The target is an HTH araC/xylS-type domain-containing protein.

Target sequence: MTELNIKNMVCDRCIHVVKGELKKIGYETADVGLGYVKIDQNLNKESREKIGNLLSSFGFELLDSDKAKMIERIKNLVISRIHHTDELDLKVNWSTLLSTQLNHDYSFISSLFSSVEGITLEQYIIRQKIERVKELLFYDELSLKEIAYKLDYSSVQHLSTQFKKLQDKHLQILK

Starting minibinder sequence: PSEEEKEEHLAEIEFPLDLMIAMVRELKAKAKSLSPEELEKRIKKDFRFFRKLIRRIIRNLRALFQ

Structure prediction before any mutation:
Amino acid sequence: MTELNIKNMVCDRCIHVVKGELKKIGYETADVGLGYVKIDQNLNKESREKIGNLLSSFGFELLDSDKAKMIERIKNLVISRIHHTDELDLKVNWSTLLSTQLNHDYSFISSLFSSVEGITLEQYIIRQKIERVKELLFYDELSLKEIAYKLDYSSVQHLSTQFKKLQDKHLQILK
Amino acid sequence: PSEEEKEEHLAEIEFPLDLMIAMVRELKAKAKSLSPEELEKRIKKDFRFFRKLIRRIIRNLRALFQ
Repeated sequence: MTELNIKNMVCDRCIHVVKGELKKIGYETADVGLGYVKIDQNLNKESREKIGNLLSSFGFELLDSDKAKMIERIKNLVISRIHHTDELDLKVNWSTLLSTQLNHDYSFISSLFSSVEGITLEQYIIRQKIERVKELLFYDELSLKEIAYKLDYSSVQHLSTQFKKLQDKHLQILK
Repeated sequence: PSEEEKEEHLAEIEFPLDLMIAMVRELKAKAKSLSPEELEKRIKKDFRFFRKLIRRIIRNLRALFQ
């Protein structure tokens, strides 16, 4: 089993194109999803390069295992920090946290994330905060004002404004 | 209640309404691509959550008029 991570493959049409091209060169049972291809066999260097060159001709790029690990590390850091419920005030300088933990400058981290995930890192962070808001609202133990402060919003209005921005962007992607 | 308290209750009403609207829009957008089983499960889950949000809205609405 070989898993390939693919930069710029961020839409359903991309999946269809990649499946079709892999079928043409002999990989018809490949499992293709957003940002990945899984193949039921080990690939030698020549086969991996052939697939990479094919994908490049359509504007896609094989993402090496180090870059794929970095995306997973970014997501895990964000999820862990936002969903850790024992902290009184969630104050996070995301650029400092991520650049320090990943040993890369923030502009590289941010650019890589958006190219692989199809949304900005800022949008991803807001999305994770909103998922936590939904969870806390479901528990029905805190006021929305208390939830907003717990997640480092200055007010319920501030939370509402960021939620609206995220929803407008999300709806555009779904179209 | 004070003007500050009124503003707080209004905000506590408005956000859950906006959240429910967004969730219904997403469900509508995804309905054609979901299997009947997935759609039923999603509708049931979302409506359980909506009942909690509506109760919260009513509590804050009563506080505005008491």

All structures and effects on binding described here are computed predictions, plausible but never measured.

## Variant 1: L19D

The replacement L19D, in the binder's first helix, gives a poorer predicted binder than the starting design. L19 lies against target K134 and F163, and aspartate keeps both neighbors but forms no salt bridge with the lysine. Several contacts shift elsewhere, although the likeliest cost is a partly buried charge where leucine offers a nonpolar surface. The starting design remains the running best.

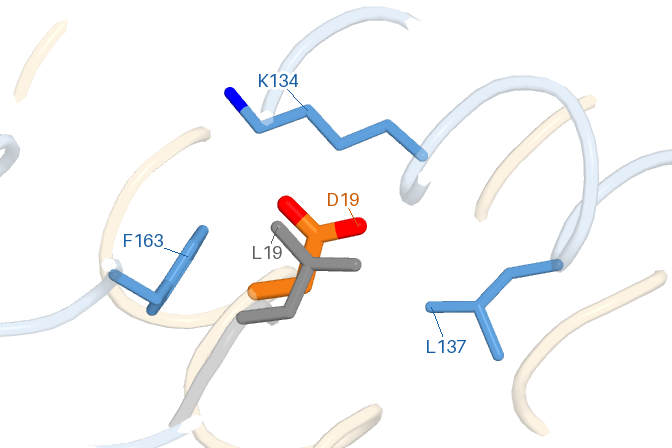
L19D beside target K134, L137 and F163, with the old side chain gray, the new one orange and target residues blue. Dashes in these pictures mark polar contacts in a single prediction; a bond that most other predictions lack is treated as absent in the text.

## Variant 2: E12N+I43A+F49L

E12N+I43A+F49L performs about as well as the running best in silico and is not kept. In the binder's second helix, L49 preserves the phenylalanine's contacts with target K134, L137 and F138, while position 43 has no lasting partner before or after. In the first helix, N12 still touches target L144 but gives up contact with S143 and hydrogen bonds to the L144 and K145 backbone.

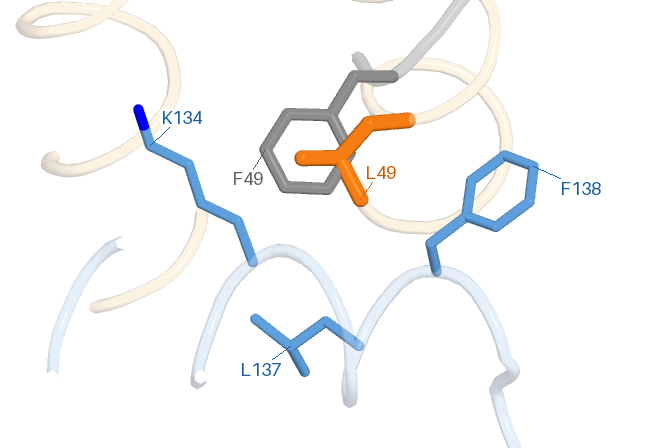
F49L with target K134, L137 and F138.

## Variant 3: F49M

F49M is computed to be roughly neutral, and F49 stays. Methionine reaches target K134 and F138 but not L137, which binder F15 now touches. A flexible hydrophobic side chain can apparently stand in for the aromatic ring.

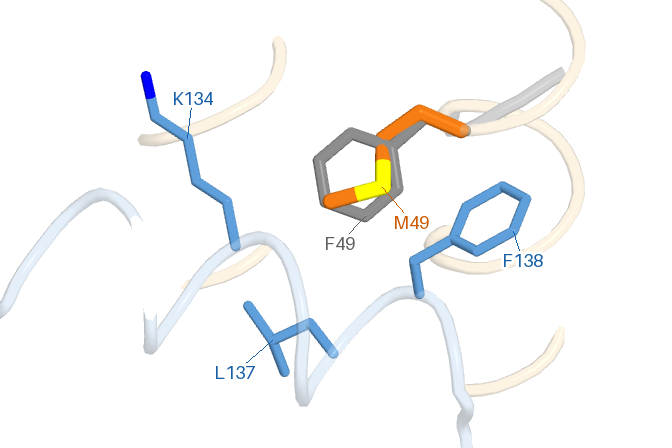
F49M beside target K134, L137 and F138.

## Variant 4: E8S

By the score, E8S is about level with the running best and is set aside. E8, early in the binder's first helix, forms a salt bridge with target K145, whereas the shorter serine makes no persistent contact. The ion pair seems dispensable, perhaps because water competes effectively for both charges.

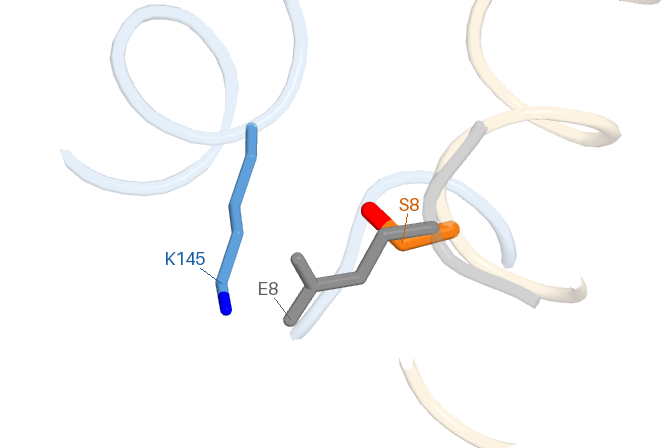
E8S with target K145.

## Variant 5: A11G+F15K+A22E

A11G+F15K+A22E underperforms the running best by a wide margin in silico. Originally, binder F15 sits among target V133, L144, L159, S160 and F163, flanked by binder A11 on target V156 and binder A22 on target F163. The variant cannot be placed reliably, so its contacts are unknown. Charges facing this largely nonpolar surface are a plausible cause, and glycine may destabilize the helix, but their effects cannot be separated.

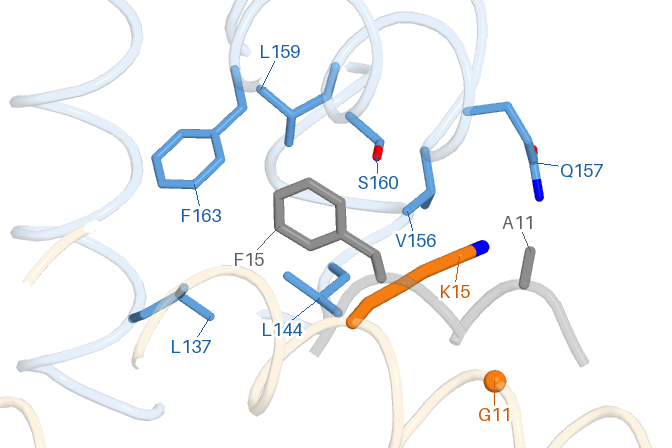
F15K and A11G with target L137, L144, V156, Q157, L159, S160 and F163.

## Variant 6: E12V+K52M+R56V

Predicted binding changes little with E12V+K52M+R56V, which is not adopted. Binder position 12 trades target S143, L144 and K145 for V156. Binder M52 rests on target L137 and F138 without the lysine's hydrogen bond to the F138 backbone. Binder V56 loses the arginine's salt bridge to target D140 and its bond to the L142 backbone. New nonpolar contacts, and hydrogen bonds from binder E8 to the target backbone at V156 and Q157, may compensate.

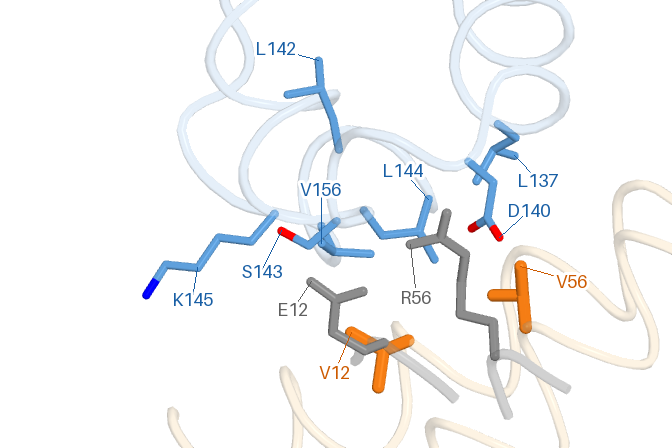
R56V and E12V with target L137, D140, L142, S143, L144, K145 and V156.

## Variant 7: K45F

K45F outperforms the starting design in silico and becomes the running best. The lysine, in the binder's second helix, has no stable partner, whereas phenylalanine lies against target F138. Binder F15 also gains contact with target L137. The benefit could come from the added packing or simply from exchanging a charged side chain for a hydrophobic one.

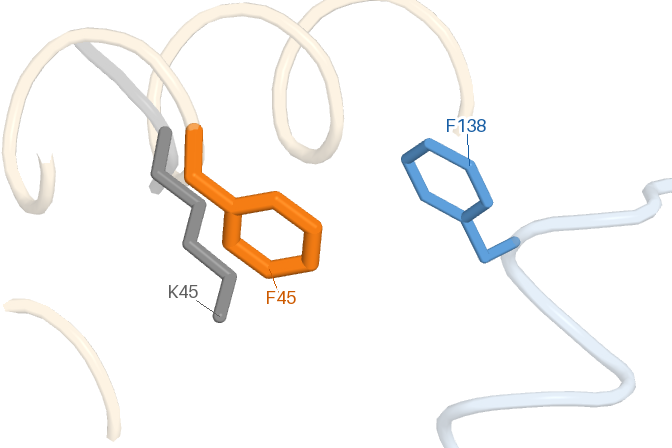
K45F beside target F138.

## Variant 8: E12N

Added to the K45F design, E12N is computed to be strongly unfavorable. Asparagine retains the hydrogen bond to the backbone of target L144 but loses the glutamate's packing against S143 and L144, and binder E8 loses its salt bridge to target K145. These losses do not readily explain so large an effect, since variant 2 tolerates E12N and variant 4 dispenses with that bridge.

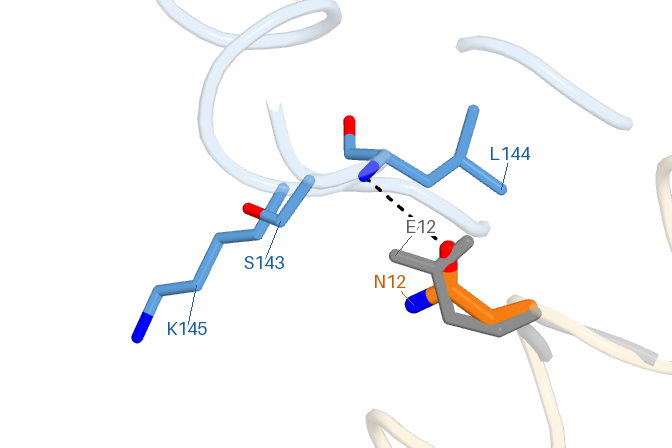
E12N with target S143, L144 and K145.

## Variant 9: A11V+E12N+F49L

A11V+E12N+F49L is comparable to the running best by the score and is not retained. Binder A11 only grazes target L144 and V156, while valine settles against V156 and Q157. Binder N12 touches target L144, and binder L49 keeps the phenylalanine's partners. Because E12N alone is costly in this background, its companions appear to offset it, possibly through the valine's added packing.

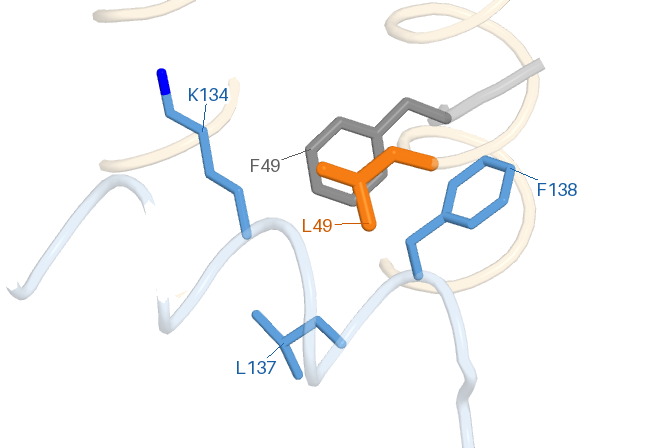
F49L among target K134, L137 and F138.

## Variant 10: F45I

With F45I, predicted binding stays about the same, and F45 is kept. Isoleucine loses the contact with target F138 and gains no other. This suggests that the advantage of K45F owes more to removing lysine, or to hydrophobicity in general, than to the pairing of aromatic rings.

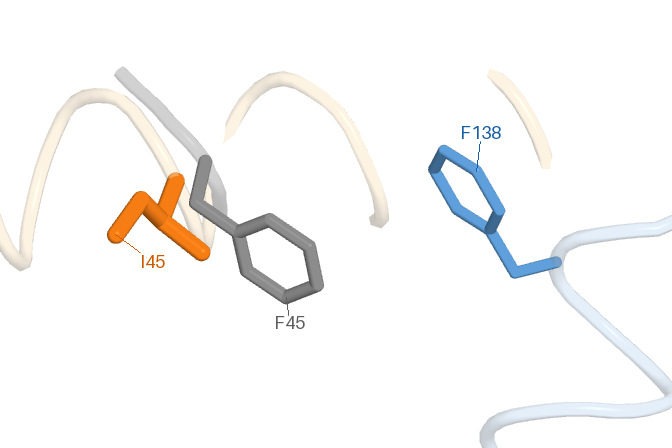
F45I with target F138.

## Variant 11: F49I

F49I yields a far poorer predicted binder than the running best. Isoleucine retains target K134 but loses L137 and F138, and target F138 also loses its contact with binder F45 and its backbone hydrogen bond from binder K52. Since leucine and methionine are tolerated in other variants, shape is the probable cause: isoleucine branches next to the backbone and may fit this site badly.

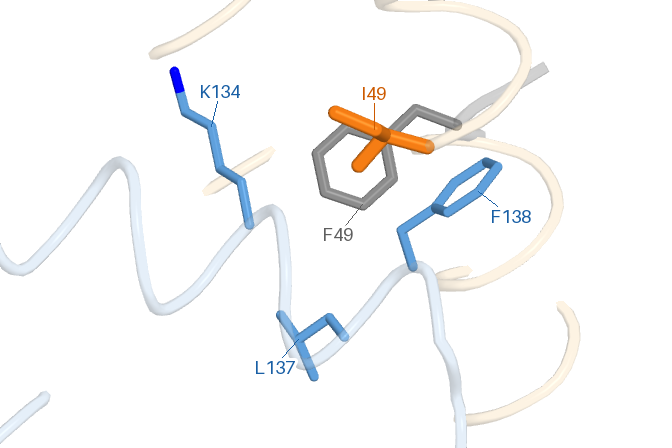
F49I beside target K134, L137 and F138.

## Variant 12: A11T

A11T is inferior to the running best by the score. Where alanine only brushes the target, threonine meets target V156 and hydrogen bonds to Q157, so the contacts do not explain the decline. The cost of stripping water from the hydroxyl, together with a lower helix propensity, might outweigh the new bond.

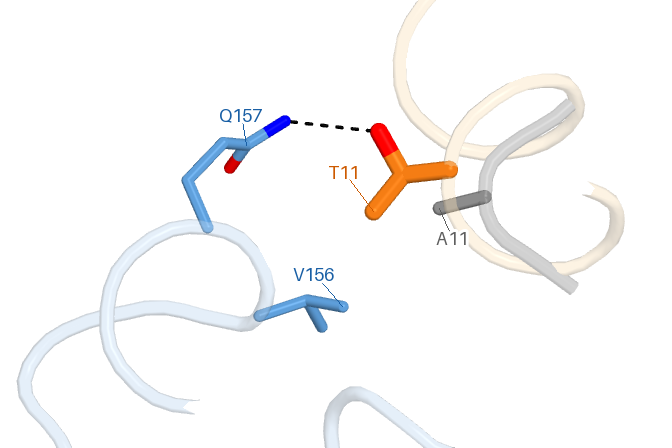
A11T with target V156 and Q157.

## Variant 13: A11V+P16Y+M23E

A11V+P16Y+M23E is a better predicted binder than the running best, and all three replacements are carried forward with K45F. Binder V11 again engages target V156 and Q157. Binder Y16 covers target L137 and L144, where proline scarcely reaches L144, and binder E23 forms a salt bridge with target K134, where methionine has no regular contact.

Elsewhere, binder E14 pairs with target K164, while binder E12 loses its hydrogen bond to the target backbone. Removing proline may also regularize the first helix, but no replacement is isolated, so the credit belongs to the set.

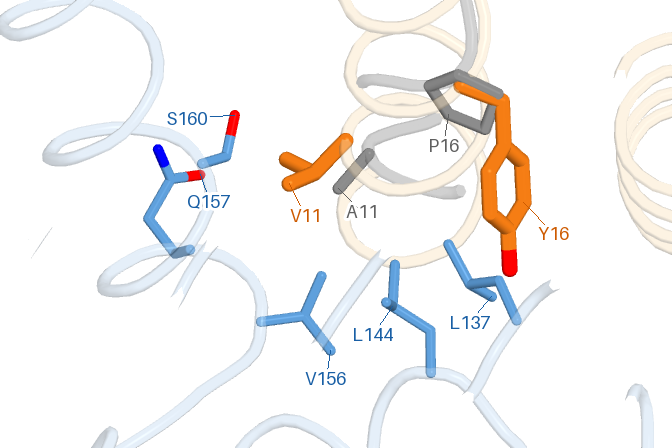
A11V and P16Y, with the old binder laid onto the new pose, beside target L137, L144, V156, Q157 and S160.

## Variant 14: R48E

R48E is computed to be about neutral against the new running best and is not adopted. Arginine and glutamate both lean on target F138 from the binder's second helix. The contact probably uses their methylene groups, which would explain why reversing the charge matters little.

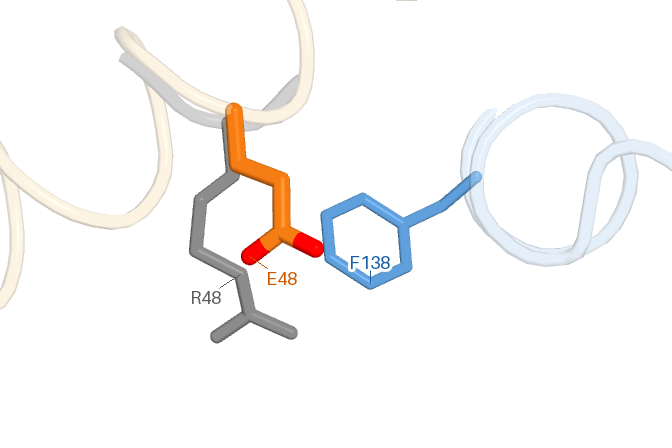
R48E beside target F138.

## Variant 15: E12N+K30N+R48E

In silico, E12N+K30N+R48E roughly matches the running best without displacing it. Binder positions 12 and 48 keep their contacts with target L144 and F138, respectively, and position 30 remains unengaged. E12 has already lost its backbone hydrogen bond and its contact with target S143 in this background, perhaps leaving asparagine less to disturb.

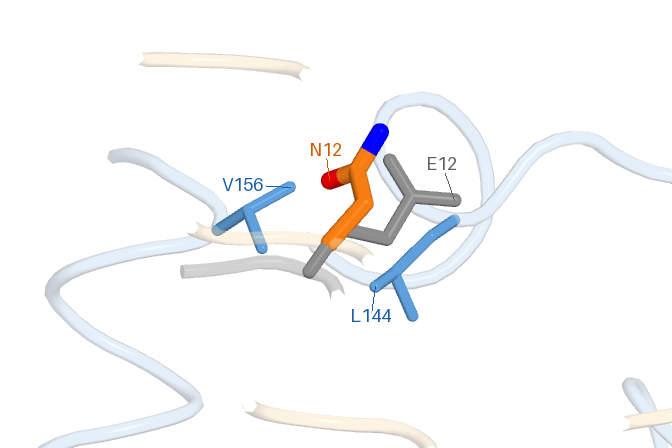
E12N with target L144 and V156.

## Variant 16: E12Q+F15D+K52R

E12Q+F15D+K52R is far inferior to the running best by the score. No trustworthy binding arrangement emerges, so the fate of the contacts from binder E12 to target L144 and from binder K52 to target F138 is unknown. Those two replacements are fairly conservative, whereas F15D puts a short, charged side chain at a hydrophobic site. It is the likeliest cause, echoing variant 5, although F15 is never replaced alone.

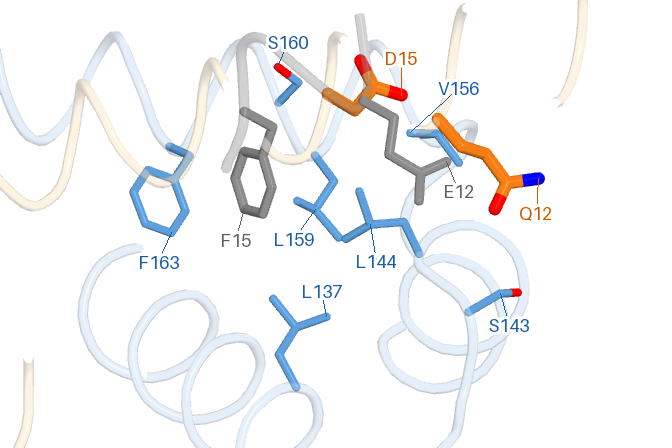
F15D and E12Q with target L137, S143, L144, V156, L159, S160 and F163.

## The resulting design

The best design overall carries A11V+P16Y+M23E+K45F. It is a far better predicted binder than the starting design, and its interface is modelled with confidence.

Final sequence: PSEEEKEEHLVEIEFYLDLMIAEVRELKAKAKSLSPEELEKRIKFDFRFFRKLIRRIIRNLRALFQ

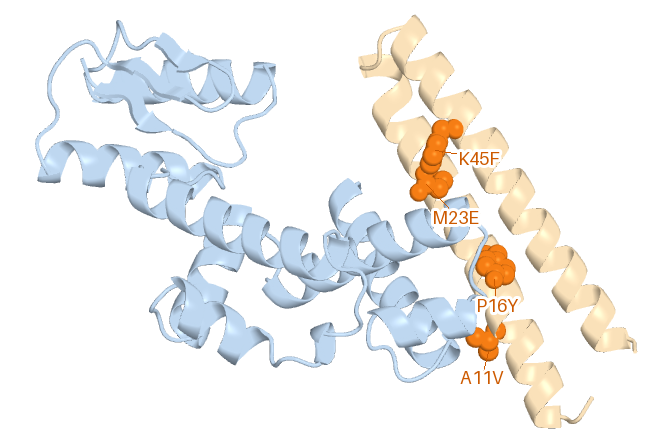
The whole final complex, with the target pale blue, the binder pale orange and side chains that differ from the start as orange spheres.

The predictions favor a hydrophobic center on the binder's first helix, with F15 among target V133, L144, L159 and F163, and nonpolar L19 beside it. As a group, they also favor a small hydrophobic residue at binder position 11 near target V156, an aromatic at 16 over target L137 and L144, and an acid at 23 facing target K134. On the second helix, position 49 meets target K134 and F138 and accepts phenylalanine, leucine or methionine, while position 45 does better with a hydrophobic residue than with lysine.

The binder's polar positions 8, 48, 52 and 56 appear more permissive, although tolerance at 12 depends on the surrounding sequence. The predictions argue against aspartate at binder position 19, threonine at 11, isoleucine at 49 and, on the evidence of combined replacements, a charge of either sign at 15.